Biochemist: The target is the pyrimidine 5'-nucleotidase YjjG from Lentilactobacillus: MINQLFWDFDGTLFNTYPKMVAAFVQALGDLGIDDVEIDQHQIYVIMRQHDVGTAIRKFSSFYGIEEKQLRKLNKKYQTELVEDALPFPGAKEVLELAISMNGRNFLLTHRDDQAKSMLKKFDLLDDFSDFVTSDQDFPRKPKPDSINWLIKSNEVDRKKAIMIGDRKLDVAAGHNANIASCLFDPDGIIVDSGNPEIRVTEINELVPWLTNK

The starting design is a 73-residue minibinder: MSPAEEKARQLIREVFRVAFRIYLLVTDSVNGLDGEDVELDFGKLARLLAEFESNVQTAADYIREEIRKGNLN

A model of the two together, with the target as the first chain:
């Protein structure tokens, strides 16, 4: 029975990518890139299939702008715009299901404490037992270090644990920590899934899967 | 913004969309994403170049005609 849930934040608990793309576009605009030069969908695809750092490197090189300037402006606008993102439907239901099964929820995110404040705003924070945010110095996913720390600190049984995220690196992080992984891919753009134990397009698909384990 | 200007901007955006895809294809064959190099697919490159040429022609034709009509500067 799996009842120890490890959650990514961006694109998994909260639908942050529209705001993250908008922030990236605004940063490009400040650096002189006109909206006609920008393919917002390609920004989104690179962020989802790879990461924000990859998007910064490729687009800064393409436009001939300084990577450091783009990174700084993107961080500024992302903090401002992401504040307005909403949780995905089904998130609270699955968080509460884990608790009703005598389990726990853990947050694992590259985002800073803004993630926790957003959870609090939507009455989700109390559904979590422990957190790793960017304020802790762990190697980034797909390395398993943050998951392993949460497991050790909370005495989690790996056979009862699952990592839930929206990118291949989340699936790989779970497997590198010897736990199950779920890929949440609501729009089907993840080509290389990393072979998750379950792949869903809606968070609440986890309900029947968790209750049948 | 006028309807003609909106359409012109949309057509130019398609030009840049394909330009970036060509850029990615070529740079991935030399400096692959996440450090993995992939062999340059000349079939895909030829297809993207044809799409780029088509998009440029479409944008140029539309803009030229709308200037002639007085709908664009």
């Amino acid at each position: 029975m799996i009842n120890q849930l490890f959650w990514d934040f961006d694109g998994t608990l909260f639908n942050t990518y529209p705001k993250m793309v908008a922030a990236f576009v605004q940063a490009l605009g400040d650096l002189g890139i006109d909206d006609v030069e920008i393919d917002q969908h390609q920004i989104y695809v690179i962020m989802r299939q790879h990461d924000v750092g990859t998007a910064i490197r490729k687009f800064s090189s393409f436009y001939g702008i300084e990577e450091k300037q783009l990174r700084k402006l993107n961080k500024k606008y992302q903090t401002e715009l992401v504040e307005d993102a909403l949780p995905f439907p089904g998130a609270k239901e699955v968080l509460e299901l884990a608790i009703s099964m005598n389990g726990r929820n853990f947050l694992l995110t590259h985002r800073d404490d803004q993630a926790k404040s957003m959870l609090k705003k939507f009455d989700l924070l109390d559904d979590f037992s422990d957190f790793v945010t960017s304020d802790q110095d762990f190697p980034r996913k797909p390395k398993p270090d943050s998951i392993n720390w949460l497991i050790k600190s909370n005495e989690v049984d790996r056979k009862k644990a699952i990592m839930i995220g929206d990118r291949k690196l989340d699936v790989a992080a779970g497997h590198n920590a010897n736990i199950a992984s779920c890929l949440f891919d609501p729009d089907g753009i993840i080509v290389d899934s990393g072979n998750p134990e379950i792949r869903v397009t809606e968070i609440n698909e986890l309900v029947p899967w968790l209750t049948n384990k | 913004m006028s309807p003609a200007e909106e359409k012109a901007r949309q057509l130019i955006r398609e030009v840049f969309r394909v330009a970036f895809r060509i850029y990615l294809l070529v740079t991935d064959s030399v400096n692959g994403l996440d450090g993995e190099d992939v062999e340059l697919d000349f079939g895909k490159l030829a297809r993207l170049l044809a799409e780029f040429e088509s998009n440029v022609q479409t944008a140029a034709d539309y803009i030229r005609e709308e200037i002639r009509k007085g709908n664009l500067n």

Where do they meet?

Structural biologist: The binder's first helix and the following loop lie along a mostly helical site. It runs from an acidic patch, target Asp34, Asp35, Glu37 and Asp39 around Val36, past hydrophobic Ile46, Phe59 and Phe62, to basic Arg57 and Lys58. All structures here are predicted, and every binding outcome is computed from their interfaces, not measured.

Biochemist: What happens with binder Arg9 to Ile and Asn31 to Gln?

Structural biologist: Arg9 forms salt bridges with target Asp34 and Asp35 and touches Val36, while Asn31's backbone hydrogen-bonds to target Lys58. The variant is a predicted loss, so the starting design remains the parent, the best so far. No reliable pose emerges. Removing a positive charge beside the acidic patch may be responsible, but neither mutation is tested alone.

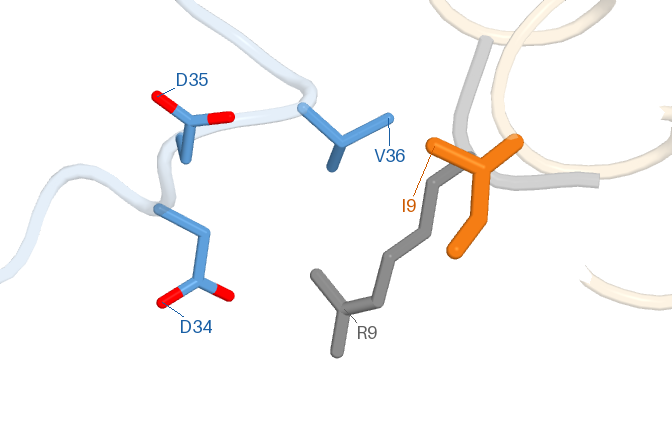
Binder Arg9 to Ile beside target Asp34, Asp35 and Val36, with the old side chain gray, the new one orange and target residues blue. Throughout, dashed lines are the polar contacts of just the one model drawn; a bond that most other predictions lack is treated as absent in the text.

Biochemist: And Leu33 to Gln, in the binder's loop?

Structural biologist: Leu33 rests against target His50 and Lys58. Predicted binding is about unchanged, and the parent stays. Gln33 finds no lasting partner, and binder Phe20 loses touch with target Lys58, suggesting these contacts contribute little.

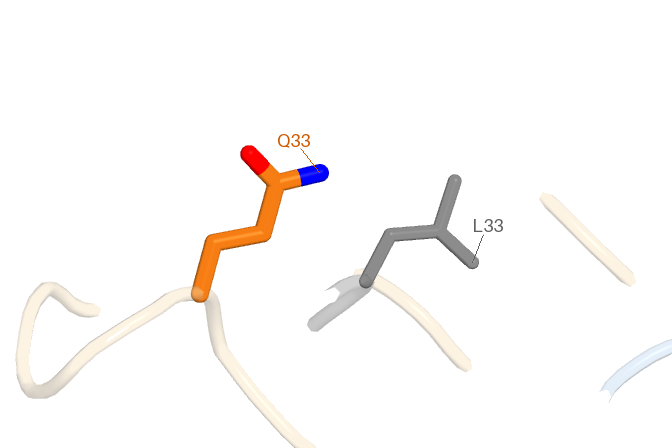
Binder Leu33 to Gln, with the old binder laid onto the new pose and no target residue close enough to draw.

Biochemist: What about Phe16 to Ile, Phe20 to Asp and Arg21 to Met?

Structural biologist: Phe16 lies against target Glu37, Phe20 nestles among target Gln42, Ile46, Lys58, Phe59 and Phe62, and Arg21 grazes Gln42. This variant is far less likely to bind, by the model, and cannot be placed with confidence. Putting a carboxylate into Phe20's hydrophobic surroundings is a plausible cause, though the other mutations may contribute.

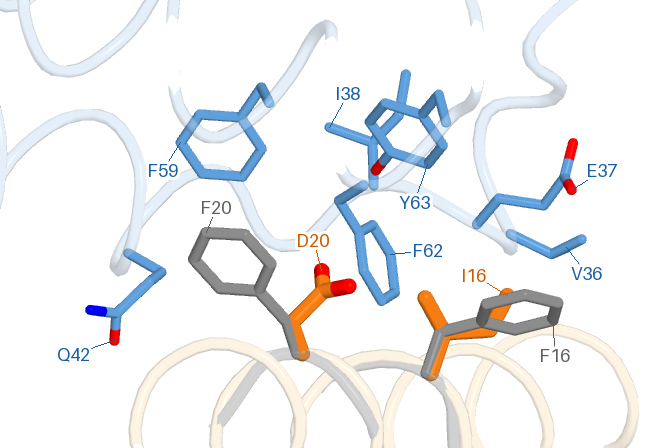
Binder Phe20 to Asp and Phe16 to Ile, laid onto the parent's pose, with target Val36, Glu37, Ile38, Gln42, Phe59, Phe62 and Tyr63.

Biochemist: How do Ile12 to Leu, Arg13 to Glu and Arg17 to Met fare?

Structural biologist: Ile12 touches target Val36, and Arg17 target Asp39. Arg13 bonds to both the carboxylate and backbone of target Asp35 and leans on Ile38. The combination is predicted to weaken binding. Its pose is uncertain, but losing two positive charges and adding a negative one probably suits the acidic patch poorly.

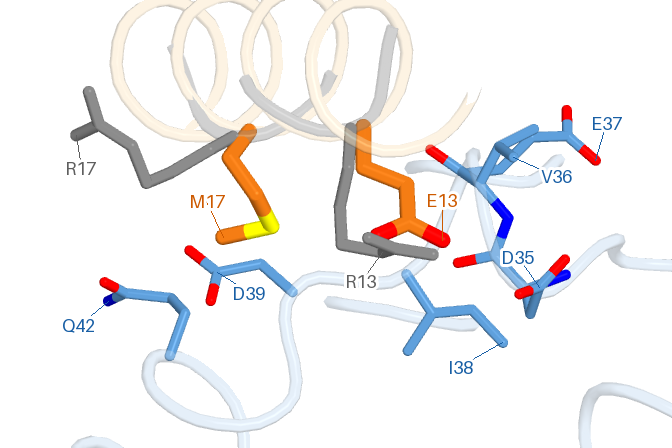
Binder Arg17 to Met and Arg13 to Glu, laid onto the parent's pose, with target Asp35 through Asp39 and Gln42.

Biochemist: And Arg13 to Lys alone?

Structural biologist: This replaces the same arginine, with its contacts to target Asp35 and Ile38. It is a predicted gain and becomes the parent. Lys13 keeps the Asp35 salt bridge, drops the backbone hydrogen bond and lies against target Val36. Binder Leu24 picks up target Gln42, while binder Arg9 loses its bridge to Asp35. Lysine may fit better while preserving the charge, though the contacts give no clear explanation.

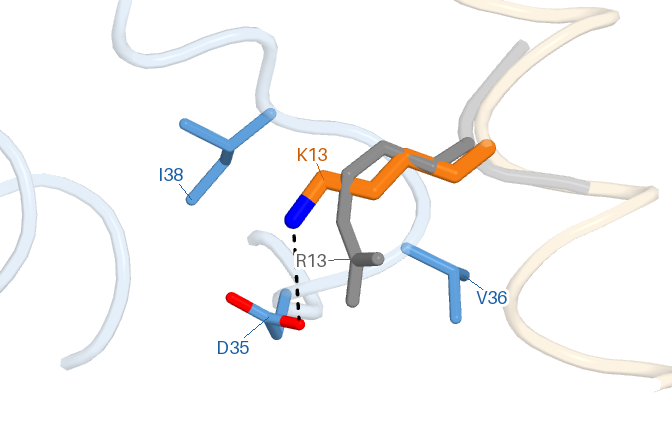
Binder Arg13 to Lys with target Asp35, Val36 and Ile38.

Biochemist: What does Lys13 to Ile do?

Structural biologist: Lys13 pairs with target Asp35 and touches Val36. The variant is far inferior by the score and has no dependable pose. Short, branched isoleucine cannot form a salt bridge, so this position probably needs a long, positive side chain.

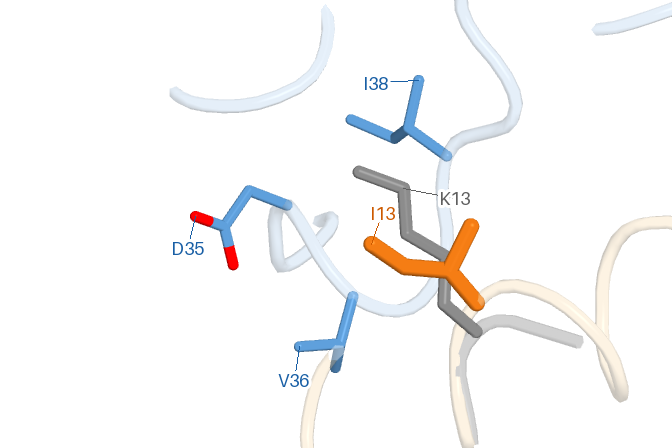
Binder Lys13 to Ile with target Asp35, Val36 and Ile38.

Biochemist: What about Arg21 to Met with Thr27 to Asp?

Structural biologist: Arg21 only brushes target Gln42, and Thr27 hydrogen-bonds to target Lys58. The pair is predicted to strengthen binding greatly, and both mutations carry forward. Met21 stays marginal, whereas Asp27 forms salt bridges with target Arg57 and Lys58. In the loop, binder Asp34 gains a hydrogen bond to target His50, and binder Leu33 leaves Lys58. Charge pairing at the basic patch is the likeliest reason, although Asp27 is not tested alone.

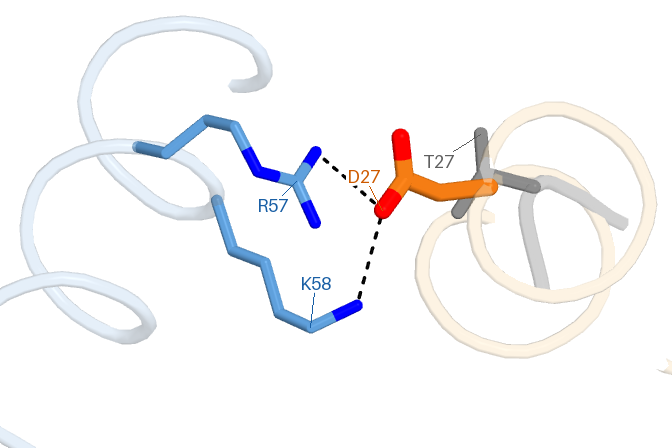
Binder Thr27 to Asp with target Arg57 and Lys58.

Biochemist: And Lys13 to Met, Phe20 to Ala and Tyr23 to Trp?

Structural biologist: Lys13 bridges to target Asp35, and Phe20 fills the hydrophobic patch. Tyr23 lies on target Lys58 and Phe62, hydrogen-bonding to Ser61 and the Lys58 backbone. The result is a large predicted loss. Met13 keeps only target Val36, Ala20 reaches only Phe62, and Trp23 touches Ser61 and Phe62 without hydrogen bonds. Binder Arg9 regains target Asp35, apparently too little to offset the lost charge and packing.

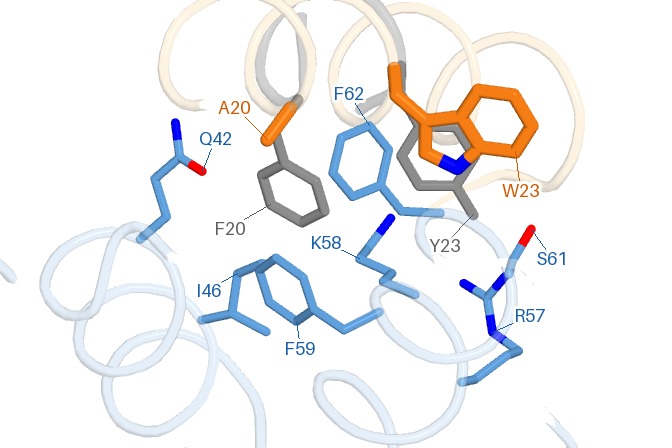
Binder Tyr23 to Trp and Phe20 to Ala with target Gln42, Ile46, Arg57, Lys58, Phe59, Ser61 and Phe62.

Biochemist: What comes of Ile12 to Trp, Phe16 to Ile and Leu33 to Gln?

Structural biologist: The old residues touch target Val36, Glu37 and His50, respectively. By the model, this variant is much less likely to bind. Ile16 still meets Glu37 and Gln33 hydrogen-bonds to His50, but Trp12 only skims Val36 and Glu37. Binder Arg9, Lys13 and Arg17 lose their respective contacts with target Val36, Asp35 and Asp39. Since Gln33 was neutral earlier, the helix mutations probably unseat this end of the interface.

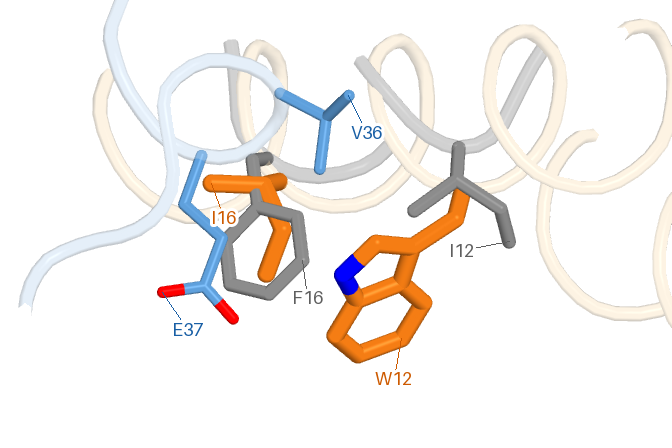
Binder Phe16 to Ile and Ile12 to Trp with target Val36 and Glu37.

Biochemist: How about Phe16 to Tyr, Phe20 to Leu and binder Asp34 to Pro?

Structural biologist: Phe16 meets target Glu37, Phe20 the hydrophobic patch, and binder Asp34 target His50. The variant is inferior by the score. Tyr16 adds target Val36, but Leu20 misses target Ile46, Pro34 has no stable partner, and binder Arg17 leaves target Asp39. Reduced packing or the missing loop hydrogen bond could each explain it.

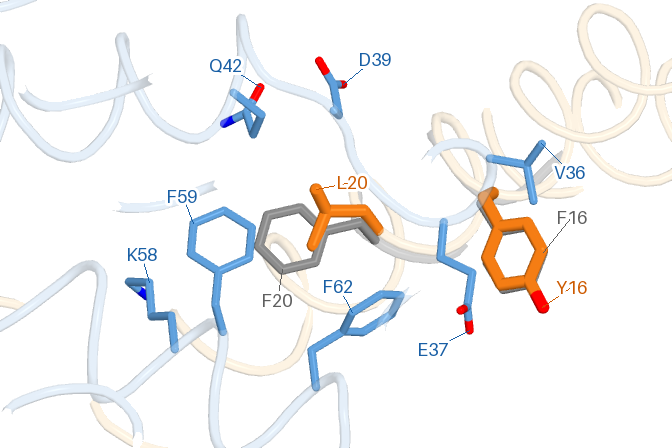
Binder Phe20 to Leu and Phe16 to Tyr with target Val36, Glu37, Asp39, Gln42, Lys58, Phe59 and Phe62.

Biochemist: And Met21 to Glu with Leu24 to Val?

Structural biologist: Met21 hardly reaches target Gln42, while Leu24 sits against target Ile46 and Lys58. This variant is more likely to bind, by the model, and becomes the parent. Glu21 hydrogen-bonds to Gln42, and Val24 just grazes Lys58. Binder Phe20 regains Lys58, and binder Tyr23 settles against target Ser61 while losing its bond to the Lys58 backbone. The new polar contact may help, as may the room left by valine.

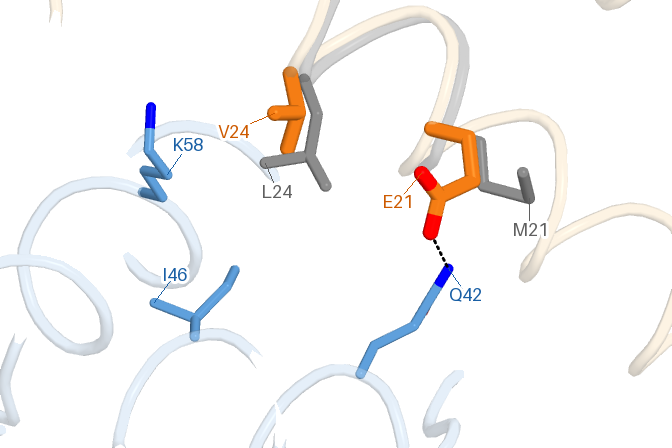
Binder Leu24 to Val and Met21 to Glu with target Gln42, Ile46 and Lys58.

Biochemist: What about Glu21 to Ser and Tyr23 to His?

Structural biologist: Glu21 hydrogen-bonds to target Gln42, and Tyr23 bonds to target Ser61 while touching Lys58 and Phe62. The variant is roughly level by the score, so the parent stays. Ser21 keeps the Gln42 bond, and His23 retains Ser61 and Phe62, trading Lys58 for a bond to the Phe62 backbone. The replacements seem to do similar jobs.

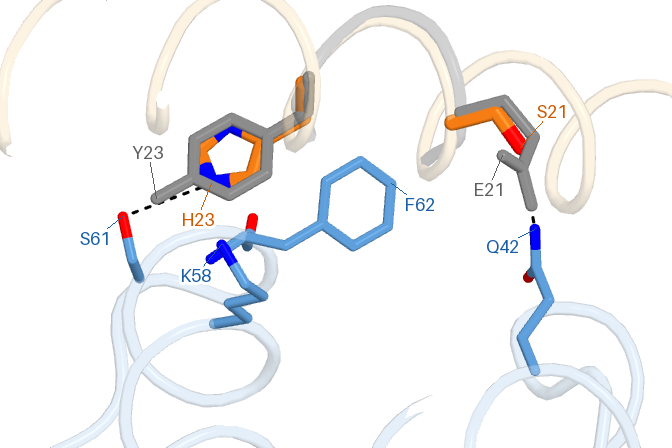
Binder Tyr23 to His and Glu21 to Ser with target Gln42, Lys58, Ser61 and Phe62.

Biochemist: How does Val24 to Tyr fare?

Structural biologist: Val24 makes only glancing contact with target Lys58. The mutation is predicted to weaken binding. Yet Tyr24 lies against target Ile46 and Lys58 and hydrogen-bonds to His50, and binder Lys13 gains a bond to the backbone of target Asp35. The contacts do not explain the loss; perhaps accommodating the large ring carries a cost.

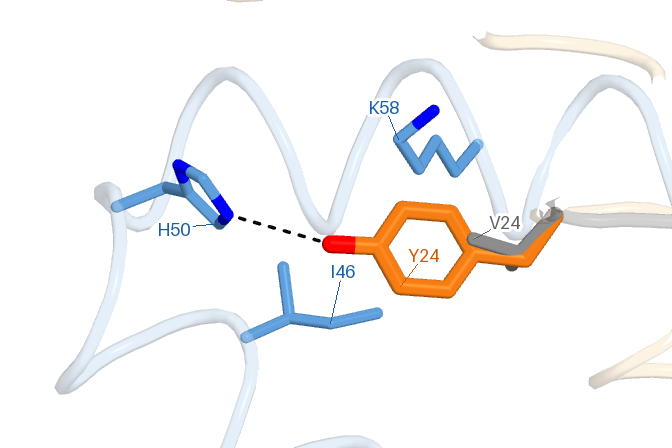
Binder Val24 to Tyr with target Ile46, His50 and Lys58.

Biochemist: And Asp28 to Ser?

Structural biologist: Asp28 forms a salt bridge with target Lys58. Replacing it brings a large predicted loss. Ser28 still hydrogen-bonds to Lys58, but binder Asp27 loses its bridge to target Arg57. The two aspartates appear to work together, and a neutral hydroxyl seems a poor substitute for the charge.

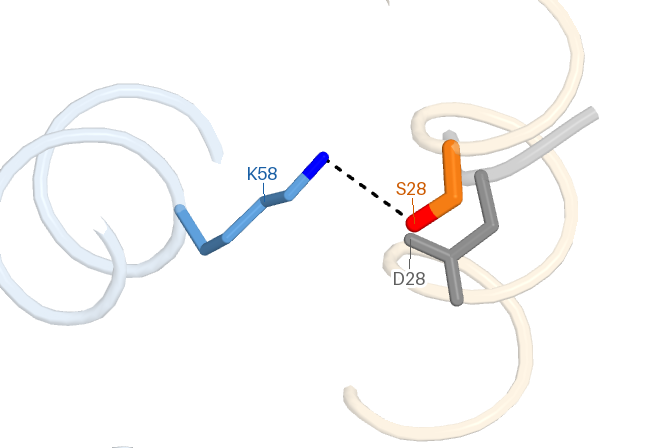
Binder Asp28 to Ser with target Lys58.

Biochemist: What happens with Glu21 to Asp, Tyr23 to Phe and binder Asp37 to Glu?

Structural biologist: Glu21 bonds to target Gln42, Tyr23 bonds to target Ser61 beside Lys58 and Phe62, and Asp37, in the loop, has no consistent partner. The variant is superior by the score and becomes the parent. Asp21 keeps the Gln42 bond, Phe23 keeps the ring's packing, and binder Glu37 remains unengaged. The tyrosine hydroxyl therefore looks dispensable, but the contacts do not reveal which mutation helps.

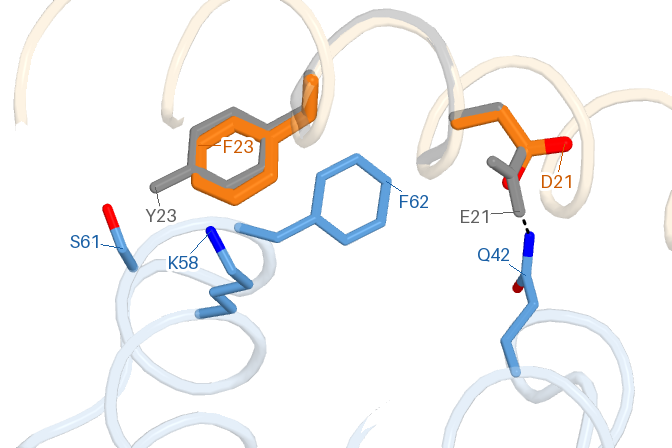
Binder Tyr23 to Phe and Glu21 to Asp with target Gln42, Lys58, Ser61 and Phe62.

Biochemist: And Ile12 to Phe, Ala19 to Leu and Val24 to Ile?

Structural biologist: The old residues touch target Val36, Phe62 and Lys58, respectively. This variant is less likely to bind, by the model. Each larger side chain keeps the same partner, while binder Phe20 loses Lys58. The added bulk may disturb the fit without reaching anything new.

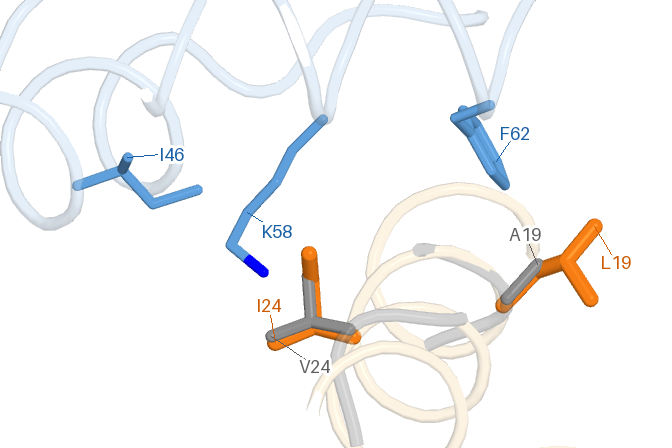
Binder Val24 to Ile and Ala19 to Leu with target Ile46, Lys58 and Phe62.

Biochemist: Which design is best overall?

Structural biologist: The current parent, which differs from the start by Lys13, Asp21, Phe23, Val24, Asp27 and Glu37. It is a large predicted gain over the start, with a confidently modelled interface: MSPAEEKARQLIKEVFRVAFDIFVLVDDSVNGLDGEEVELDFGKLARLLAEFESNVQTAADYIREEIRKGNLN

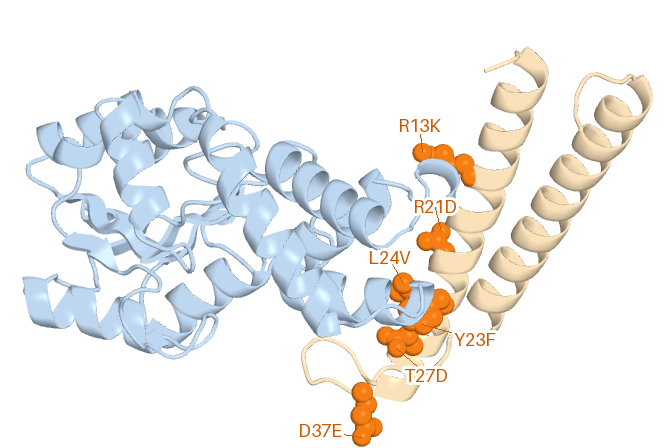
The whole final complex, with the target pale blue, the binder pale orange and side chains that differ from the start as orange spheres.

Biochemist: So what does this target want from a binder?

Structural biologist: The predictions favor a helix that is positive at one end of its contact face, aromatic in the middle and negative at the other. Binder Arg9, Lys13 and Arg17 face the acidic patch, with lysine preferred at position 13, while Ile12 and Phe16 cover target Val36 and Glu37. Binder Phe20 sits among target Ile46, Phe59 and Phe62, with a modest ring at binder position 23 alongside. Binder Asp27 and Asp28 pair with the target's Arg57 and Lys58 patch.

Mostly from combined mutations, the predictions also favor a hydrogen-bonding residue at binder position 21 for target Gln42, and compact residues at positions 19 and 24. They disfavor removing the charge at 13 or 28 and putting a large ring at 24. Less certainly, they also disfavor shrinking or charging Phe20 and adding aromatic bulk at 12.